# Fitting a minibinder to a worm's ShKT domain-containing protein

A tyrosine stands out on the ShKT domain-containing protein of Trichostrongylus colubriformis. Set on a helix beside a lysine, it offers a partner both a ring to lean on and a hydroxyl for hydrogen bonding.

The target sequence: MLFYVLIAFIALNVFTREGVMAQTCQDMIPSLCSNSYRKYCNDDILGNNVRGLCPQTCDSCPKA

The starting minibinder, 81 residues long: SEKKEELIRKIKEIQEMIARKLENGDDVDAEEILEKLSELKELPEVVEIVKDIIKTHDEEKALVAIHIILYQLIASLEASN

In silico complex, binder last:
Amino acid sequence: MLFYVLIAFIALNVFTREGVMAQTCQDMIPSLCSNSYRKYCNDDILGNNVRGLCPQTCDSCPKA
Amino acid sequence: SEKKEELIRKIKEIQEMIARKLENGDDVDAEEILEKLSELKELPEVVEIVKDIIKTHDEEKALVAIHIILYQLIASLEASN
Repeated sequence: MLFYVLIAFIALNVFTREGVMAQTCQDMIPSLCSNSYRKYCNDDILGNNVRGLCPQTCDSCPKA
Repeated sequence: SEKKEELIRKIKEIQEMIARKLENGDDVDAEEILEKLSELKELPEVVEIVKDIIKTHDEEKALVAIHIILYQLIASLEASN
């Protein structure tokens, strides 16, 4: 019940341009980051998430 | 719970189908991914969002978006114990 509401919020956040914050300077899915994901580093919809998952590929590594 | 772990496993399988398509050009498309997600029954809200993504974006962008959604969904399920 609350679990499914949380799932819906996560899916909506992808579309609301809220991103996954990169935790380290590490691509989380390297093979996809260097391939299909890299096209979307600055995409208006997906960019925040792609930069969070692929910080090395997108040159968006966190400073701290 | 065992039910949550089973759901996570099923979601990961679908996510790998997407990854293989994006990495290697496997013969699977976004409609097939939607069909697999619909079989899970636990995720009707996700299915509705995926339907919209498929309708409003080209195939590659749709698959990337769905892959991101499933990545975050898995992470949230694993954290929520």

That tyrosine is the target's Tyr40, and it meets the binder's fourth helix, which supplies most of the starting interface. Each mutant below is made from, and compared with, the best design so far, called the incumbent. All structures and shifts in binding come from computation, with nothing measured. Residues belong to the binder unless marked as the target's.

## 1. L43R

Problem: Does L43R leave binding unchanged?

Solution: No, predicted binding goes down. Leu43, in a loop, rests against target Ile7, whereas arginine finds no lasting partner. The binder shifts, and Lys61 loses its backbone hydrogen bond with target Tyr40. A charged group probably suits this greasy spot poorly. The starting design remains the incumbent.

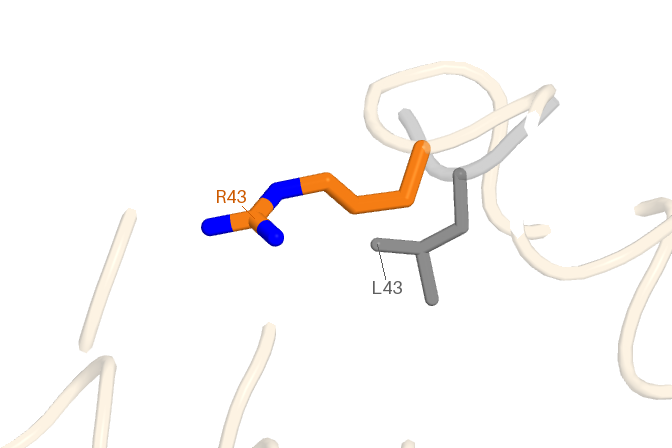
L43R, with the old binder laid onto the new pose, the old side chain gray and the new one orange; target residues, blue when shown, are too distant to draw. Dashes in these pictures mark polar contacts in a single prediction; only those that persist from model to model count as bonds in the text.

## 2. K4L and H57Y

Problem: Is binding diminished in the mutant carrying K4L and H57Y?

Solution: No; it is predicted to be enhanced. The loop residue His57 only grazes target Phe15 and Ile45, while the larger tyrosine settles against Ile45. In helix 1, Leu4 touches target Phe3 more lightly than lysine does. Both changes add nonpolar surface near hydrophobic partners, but their contributions cannot be separated. Both carry forward.

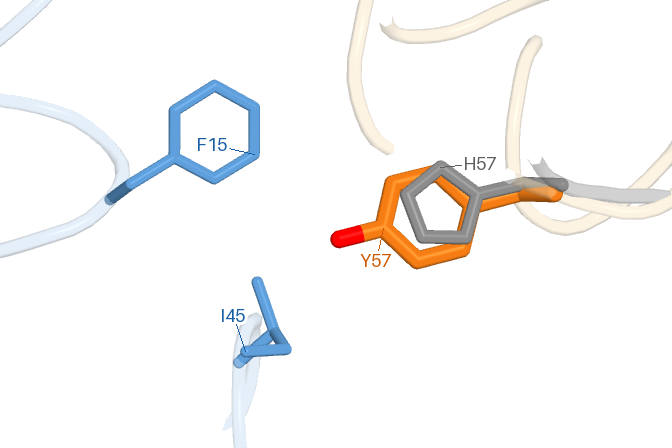
H57Y with target Phe15 and Ile45.

## 3. S76K

Problem: Would S76K be a gain or a loss for binding?

Solution: A predicted gain. Ser76, in helix 4, touches only target Ile10; lysine keeps that contact and reaches target Val20. Its long hydrocarbon stem may matter more than its charge here. Ile68 also picks up target Phe15 and Leu46. S76K joins the incumbent.

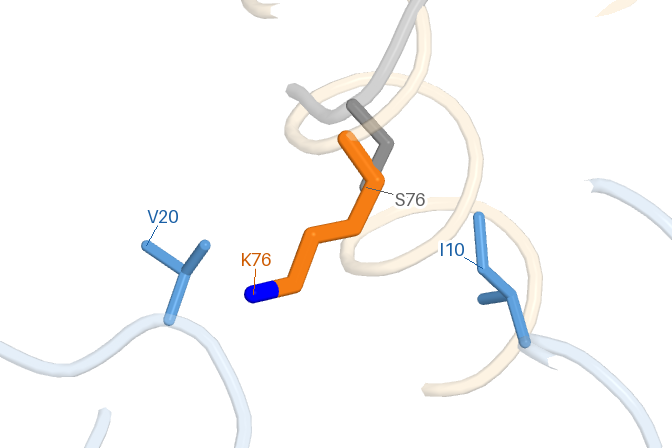
S76K with target Ile10 and Val20.

## 4. E32Q

Problem: Is E32Q favourable or unfavourable for binding?

Solution: Unfavourable, by prediction. The change removes a negative charge from helix 2, where neither side chain holds a target contact. Elsewhere some hydrophobic contacts form and others lapse, but nothing local explains the result. Glu32 stays.

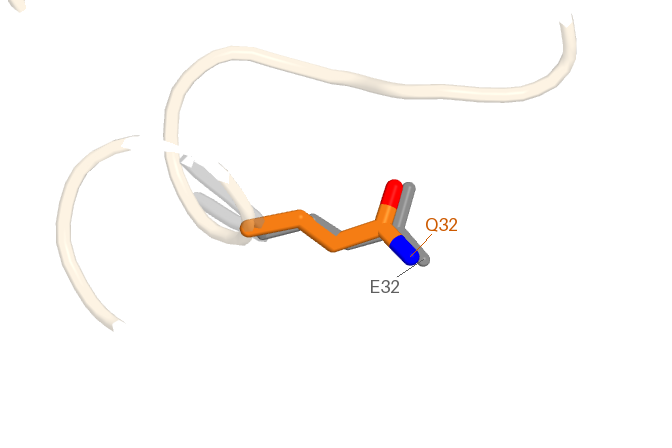
E32Q, with no target residue near enough to draw.

## 5. A65G and I69L

Problem: What binding outcome is expected from A65G with I69L?

Solution: Likely impaired relative to the incumbent. Both sit in helix 4. Ala65 sets its methyl against target Leu46, which glycine hardly reaches, while Leu69 keeps isoleucine's partners, target Val14 and Phe15. Glycine may cost both packing and helix stability, though neither change is tested alone. The pair is dropped.

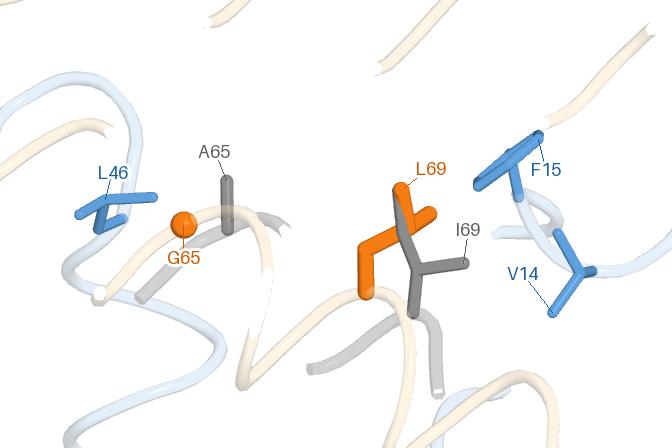
A65G and I69L with target Val14, Phe15 and Leu46.

## 6. E42N and Y71R

Problem: Do E42N and Y71R together favour or disfavour binding?

Solution: They strongly disfavour modelled binding. Asn42 gives up the loop glutamate's contact with target Tyr4. In helix 4, Tyr71 lies against target Ile29 and Leu53, but arginine retains only Leu53. A flexible, charged chain may be a poor substitute for that ring, although either change could be responsible. Neither is kept.

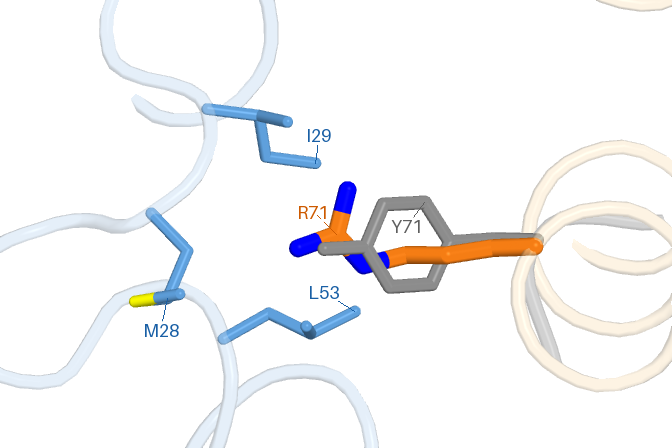
Y71R with target Met28, Ile29 and Leu53.

## 7. L4S and A65G

Problem: Does combining L4S with A65G leave binding unchanged?

Solution: No, computed binding falls sharply. In the incumbent, Leu4 leans on target Phe3, a contact that the small, polar serine loses. Gly65 merely brushes target Val14, Phe15 and Leu46, where alanine sits firmly on Leu46. Trimming nonpolar surface at both positions plausibly explains the drop. The incumbent stands.

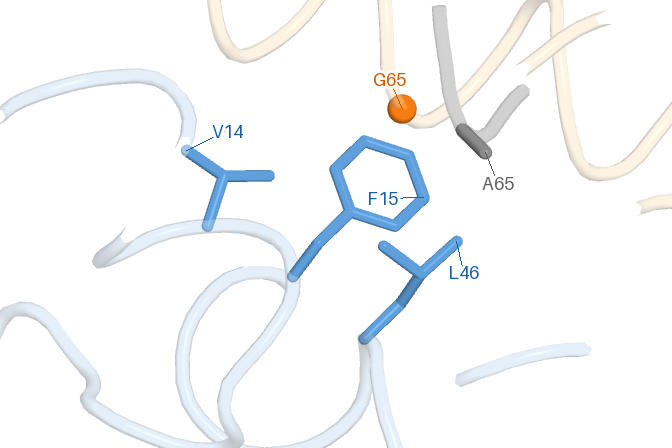
A65G with target Val14, Phe15 and Leu46.

## 8. K41P

Problem: Is binding diminished in the K41P mutant?

Solution: No, predicted binding is essentially undiminished. Lys41 has no stable target partner, and proline only skims target Tyr4. This loop appears to tolerate a rigid residue without profiting from it, and the change is not adopted.

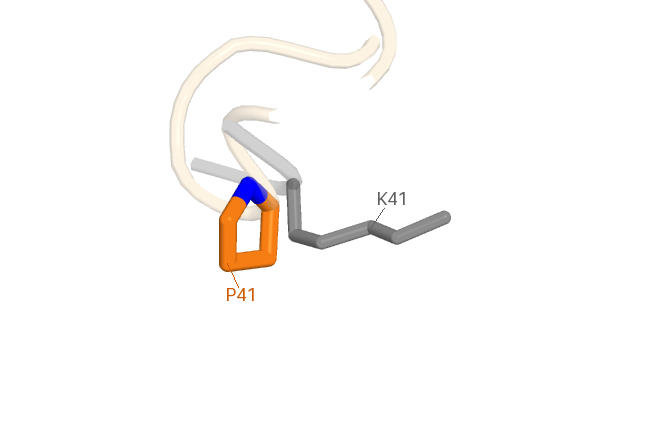
K41P, with no target residue close enough to show.

## 9. E42H and K61F

Problem: Would E42H with K61F be a gain or a loss?

Solution: A large loss in predicted binding. His42 lacks glutamate's contact with target Tyr4. In helix 4, Phe61 keeps lysine's contacts with target Tyr40 and Leu46 and adds target Ile45, but forfeits the salt bridge to target Asp43. The extra packing seems unable to repay what the pair gives up. Both are discarded.

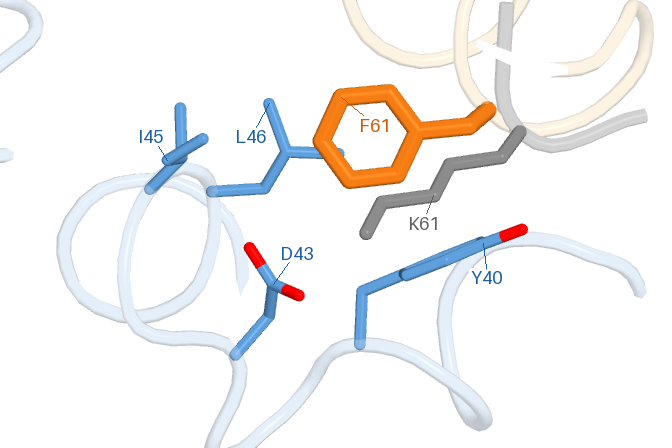
K61F with target Tyr40, Asp43, Ile45 and Leu46.

## 10. L22S

Problem: Is L22S favourable or unfavourable for binding?

Solution: Strongly unfavourable in the prediction. Leu22, in helix 1, spans target Leu32 and Ser36; serine reaches only Leu32. Neighbouring Glu23 also loses its hydrogen bond to target Ser31. A bulky hydrophobic residue probably steadies this edge of the interface, and Leu22 is retained.

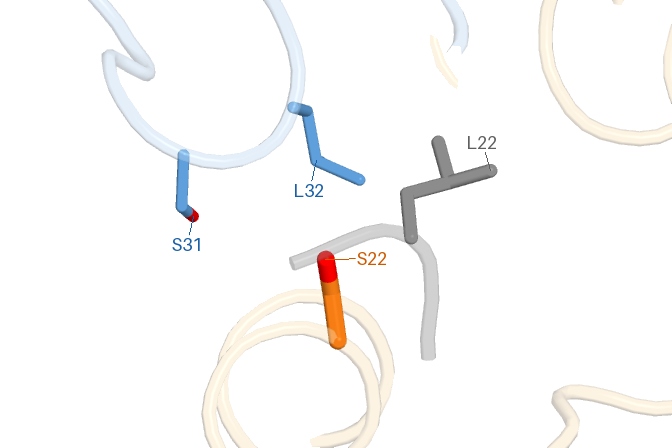
L22S with target Ser31 and Leu32, the old binder laid onto the new pose.

## 11. L4F

Problem: How is L4F expected to bind relative to the incumbent?

Solution: Likely less well. An aromatic ring might seem a natural partner for target Phe3, yet Phe4 fails to hold the contact leucine makes. Ile68 also parts from target Phe15. Shape apparently matters here as well as hydrophobicity. Leu4 stays.

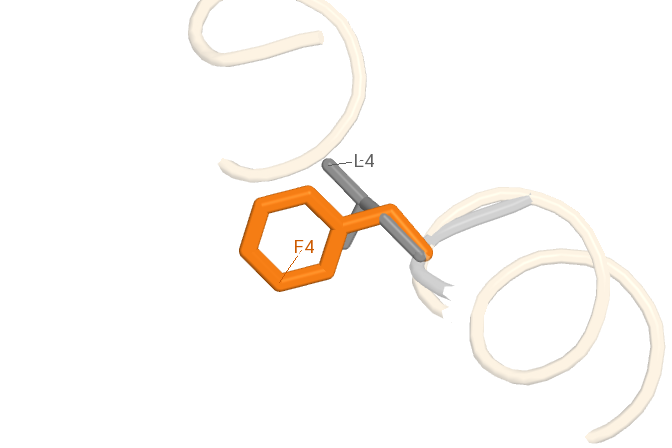
L4F, with the old binder laid onto the new pose and no target residue within drawing range.

## 12. E60D

Problem: Does E60D favour or disfavour binding?

Solution: It is predicted to do neither. In helix 4, the shorter aspartate loses glutamate's packing against target Lys39 but preserves the salt bridge to it and the hydrogen bond to target Tyr40. Lys61 regains its backbone hydrogen bond with that tyrosine. The carboxylate seems to count for more than chain length. The incumbent keeps Glu60.

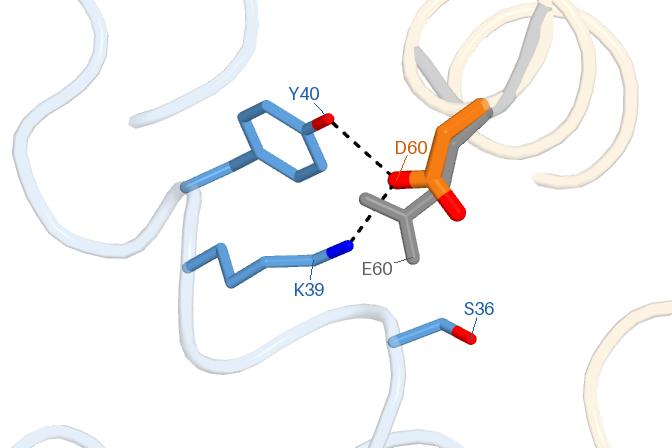
E60D with target Ser36, Lys39 and Tyr40.

## 13. K76V

Problem: Does K76V leave binding unchanged?

Solution: No, modelled binding goes down. Lysine lies along target Ile10 and Val20, whereas valine makes only glancing contact with target Leu6 and Ile10. Taken with the earlier serine, this suggests that position 76 needs reach, which short side chains lack whether polar or greasy. Lys76 remains.

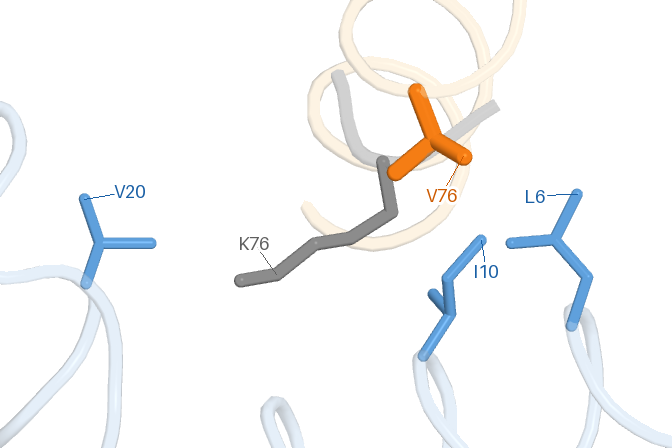
K76V with target Leu6, Ile10 and Val20.

## 14. Y57A and Q72K

Problem: Is binding diminished in the mutant with Y57A and Q72K?

Solution: Yes, it is predicted to be diminished. Ala57 loses tyrosine's now faint contact with target Ile45. In helix 4, Gln72 hydrogen bonds to target Asn49 and the backbone of target Val20. Lysine keeps the former but trades the latter for the backbones of target Val14, Thr16 and Glu18. Meanwhile, Leu43 and Ile49 lose hydrophobic contacts, which may outweigh the new bonds. Neither change can be singled out, and neither is kept.

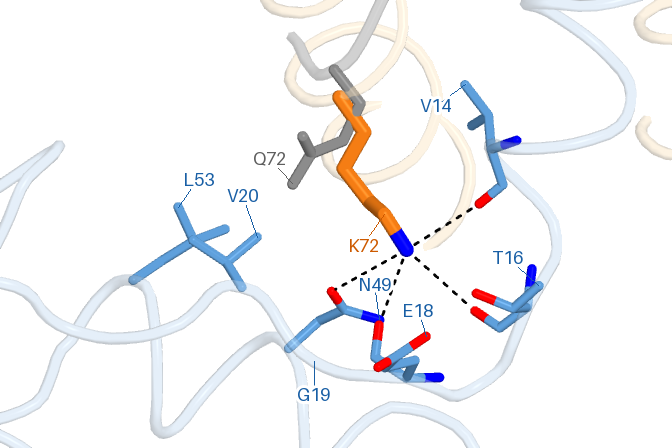
Q72K with target residues including Val14, Thr16, Glu18, Val20 and Asn49.

## 15. E45V

Problem: Would E45V be a gain or a loss for binding?

Solution: A computed gain. Glu45, in helix 3, touches target Ala8; valine holds that contact and adds target Leu12. A compact nonpolar group probably matches this oily helix face better than a carboxylate, which prefers water. E45V enters the incumbent.

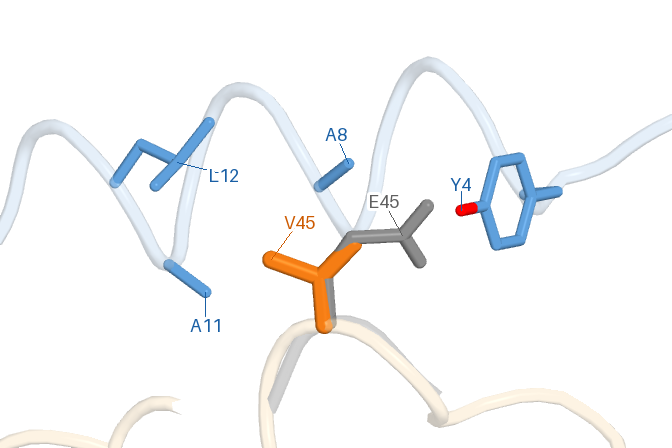
E45V with target Tyr4, Ala8, Ala11 and Leu12.

## 16. L22F and I69L

Problem: Is L22F with I69L favourable or unfavourable for binding?

Solution: Neither; the prediction looks neutral. Phe22 keeps target Ser36, loses target Leu32 and gains a backbone hydrogen bond with target Asn35. Leu69 stays on target Val14 while exchanging target Phe15 for Ala11. Both changes may be tolerated, or their effects may cancel. The incumbent is unchanged.

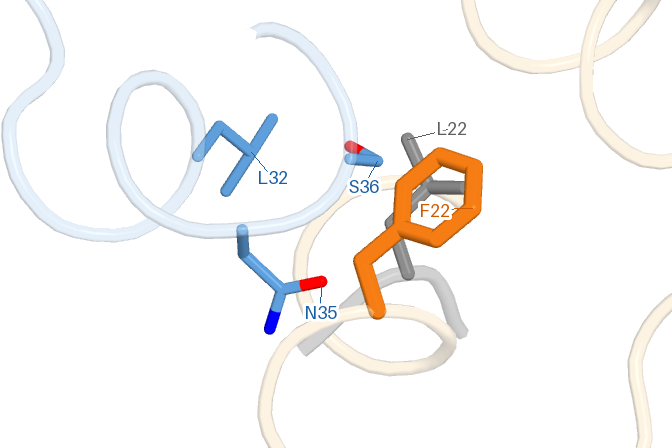
L22F with target Leu32, Asn35 and Ser36.

## 17. Y57F and L73I

Problem: What binding outcome is expected from Y57F with L73I?

Solution: Likely much impaired relative to the incumbent. Phe57 nestles against target Phe15 and Ile45, where tyrosine only grazes Ile45. In helix 4, however, Leu73 bridges target Ile7 and Ile10, and isoleucine holds just Ile7. Branching next to the backbone may spoil that fit, though the pairing leaves the cause uncertain. Both changes are dropped.

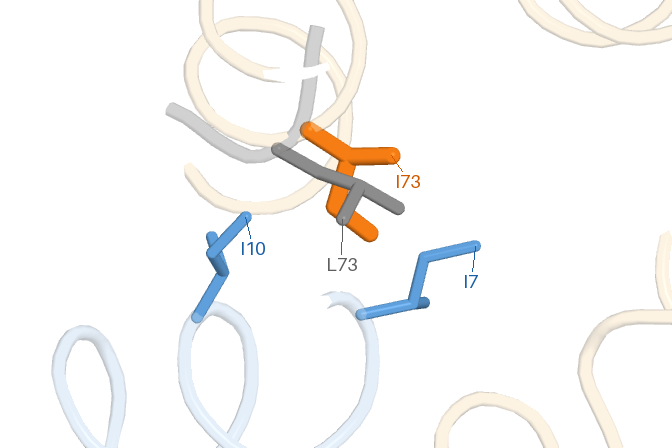
L73I with target Ile7 and Ile10.

## The resulting design

The best design carries K4L, E45V, H57Y and S76K. It is predicted to bind far better than the start, with a confidently modelled interface.

Its sequence: SEKLEELIRKIKEIQEMIARKLENGDDVDAEEILEKLSELKELPVVVEIVKDIIKTYDEEKALVAIHIILYQLIAKLEASN

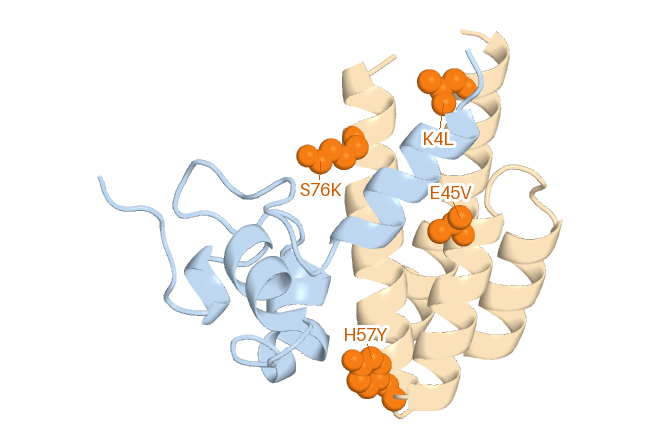
The final complex, with the target pale blue, the binder pale orange and side chains that differ from the start as orange spheres.

## What this target wants

The predictions favour well-fitted nonpolar surface along the target's hydrophobic stretch from Phe3 to Phe15. The binder supplies it through Leu4, Leu43, Val45, Ile49, Ile69 and Leu73, with a long side chain such as lysine at 76. Elsewhere, they favour a bulky hydrophobic residue at 22 and, on the evidence of paired changes only, Ala65 against target Leu46 and Tyr71 against target Ile29 and Leu53.

Around target Tyr40, the preferred designs keep complementary charges: an acid at 60 for target Lys39, and Lys61 for target Asp43. They also retain Gln72 as a hydrogen-bonding partner for target Val20 and Asn49.

The predictions argue against arginine at 43, serine at 22, phenylalanine at 4 and short side chains at 76, and more tentatively against glycine at 65 or replacing Glu42. Even a mild change away from the interface, such as E32Q, can lower predicted binding.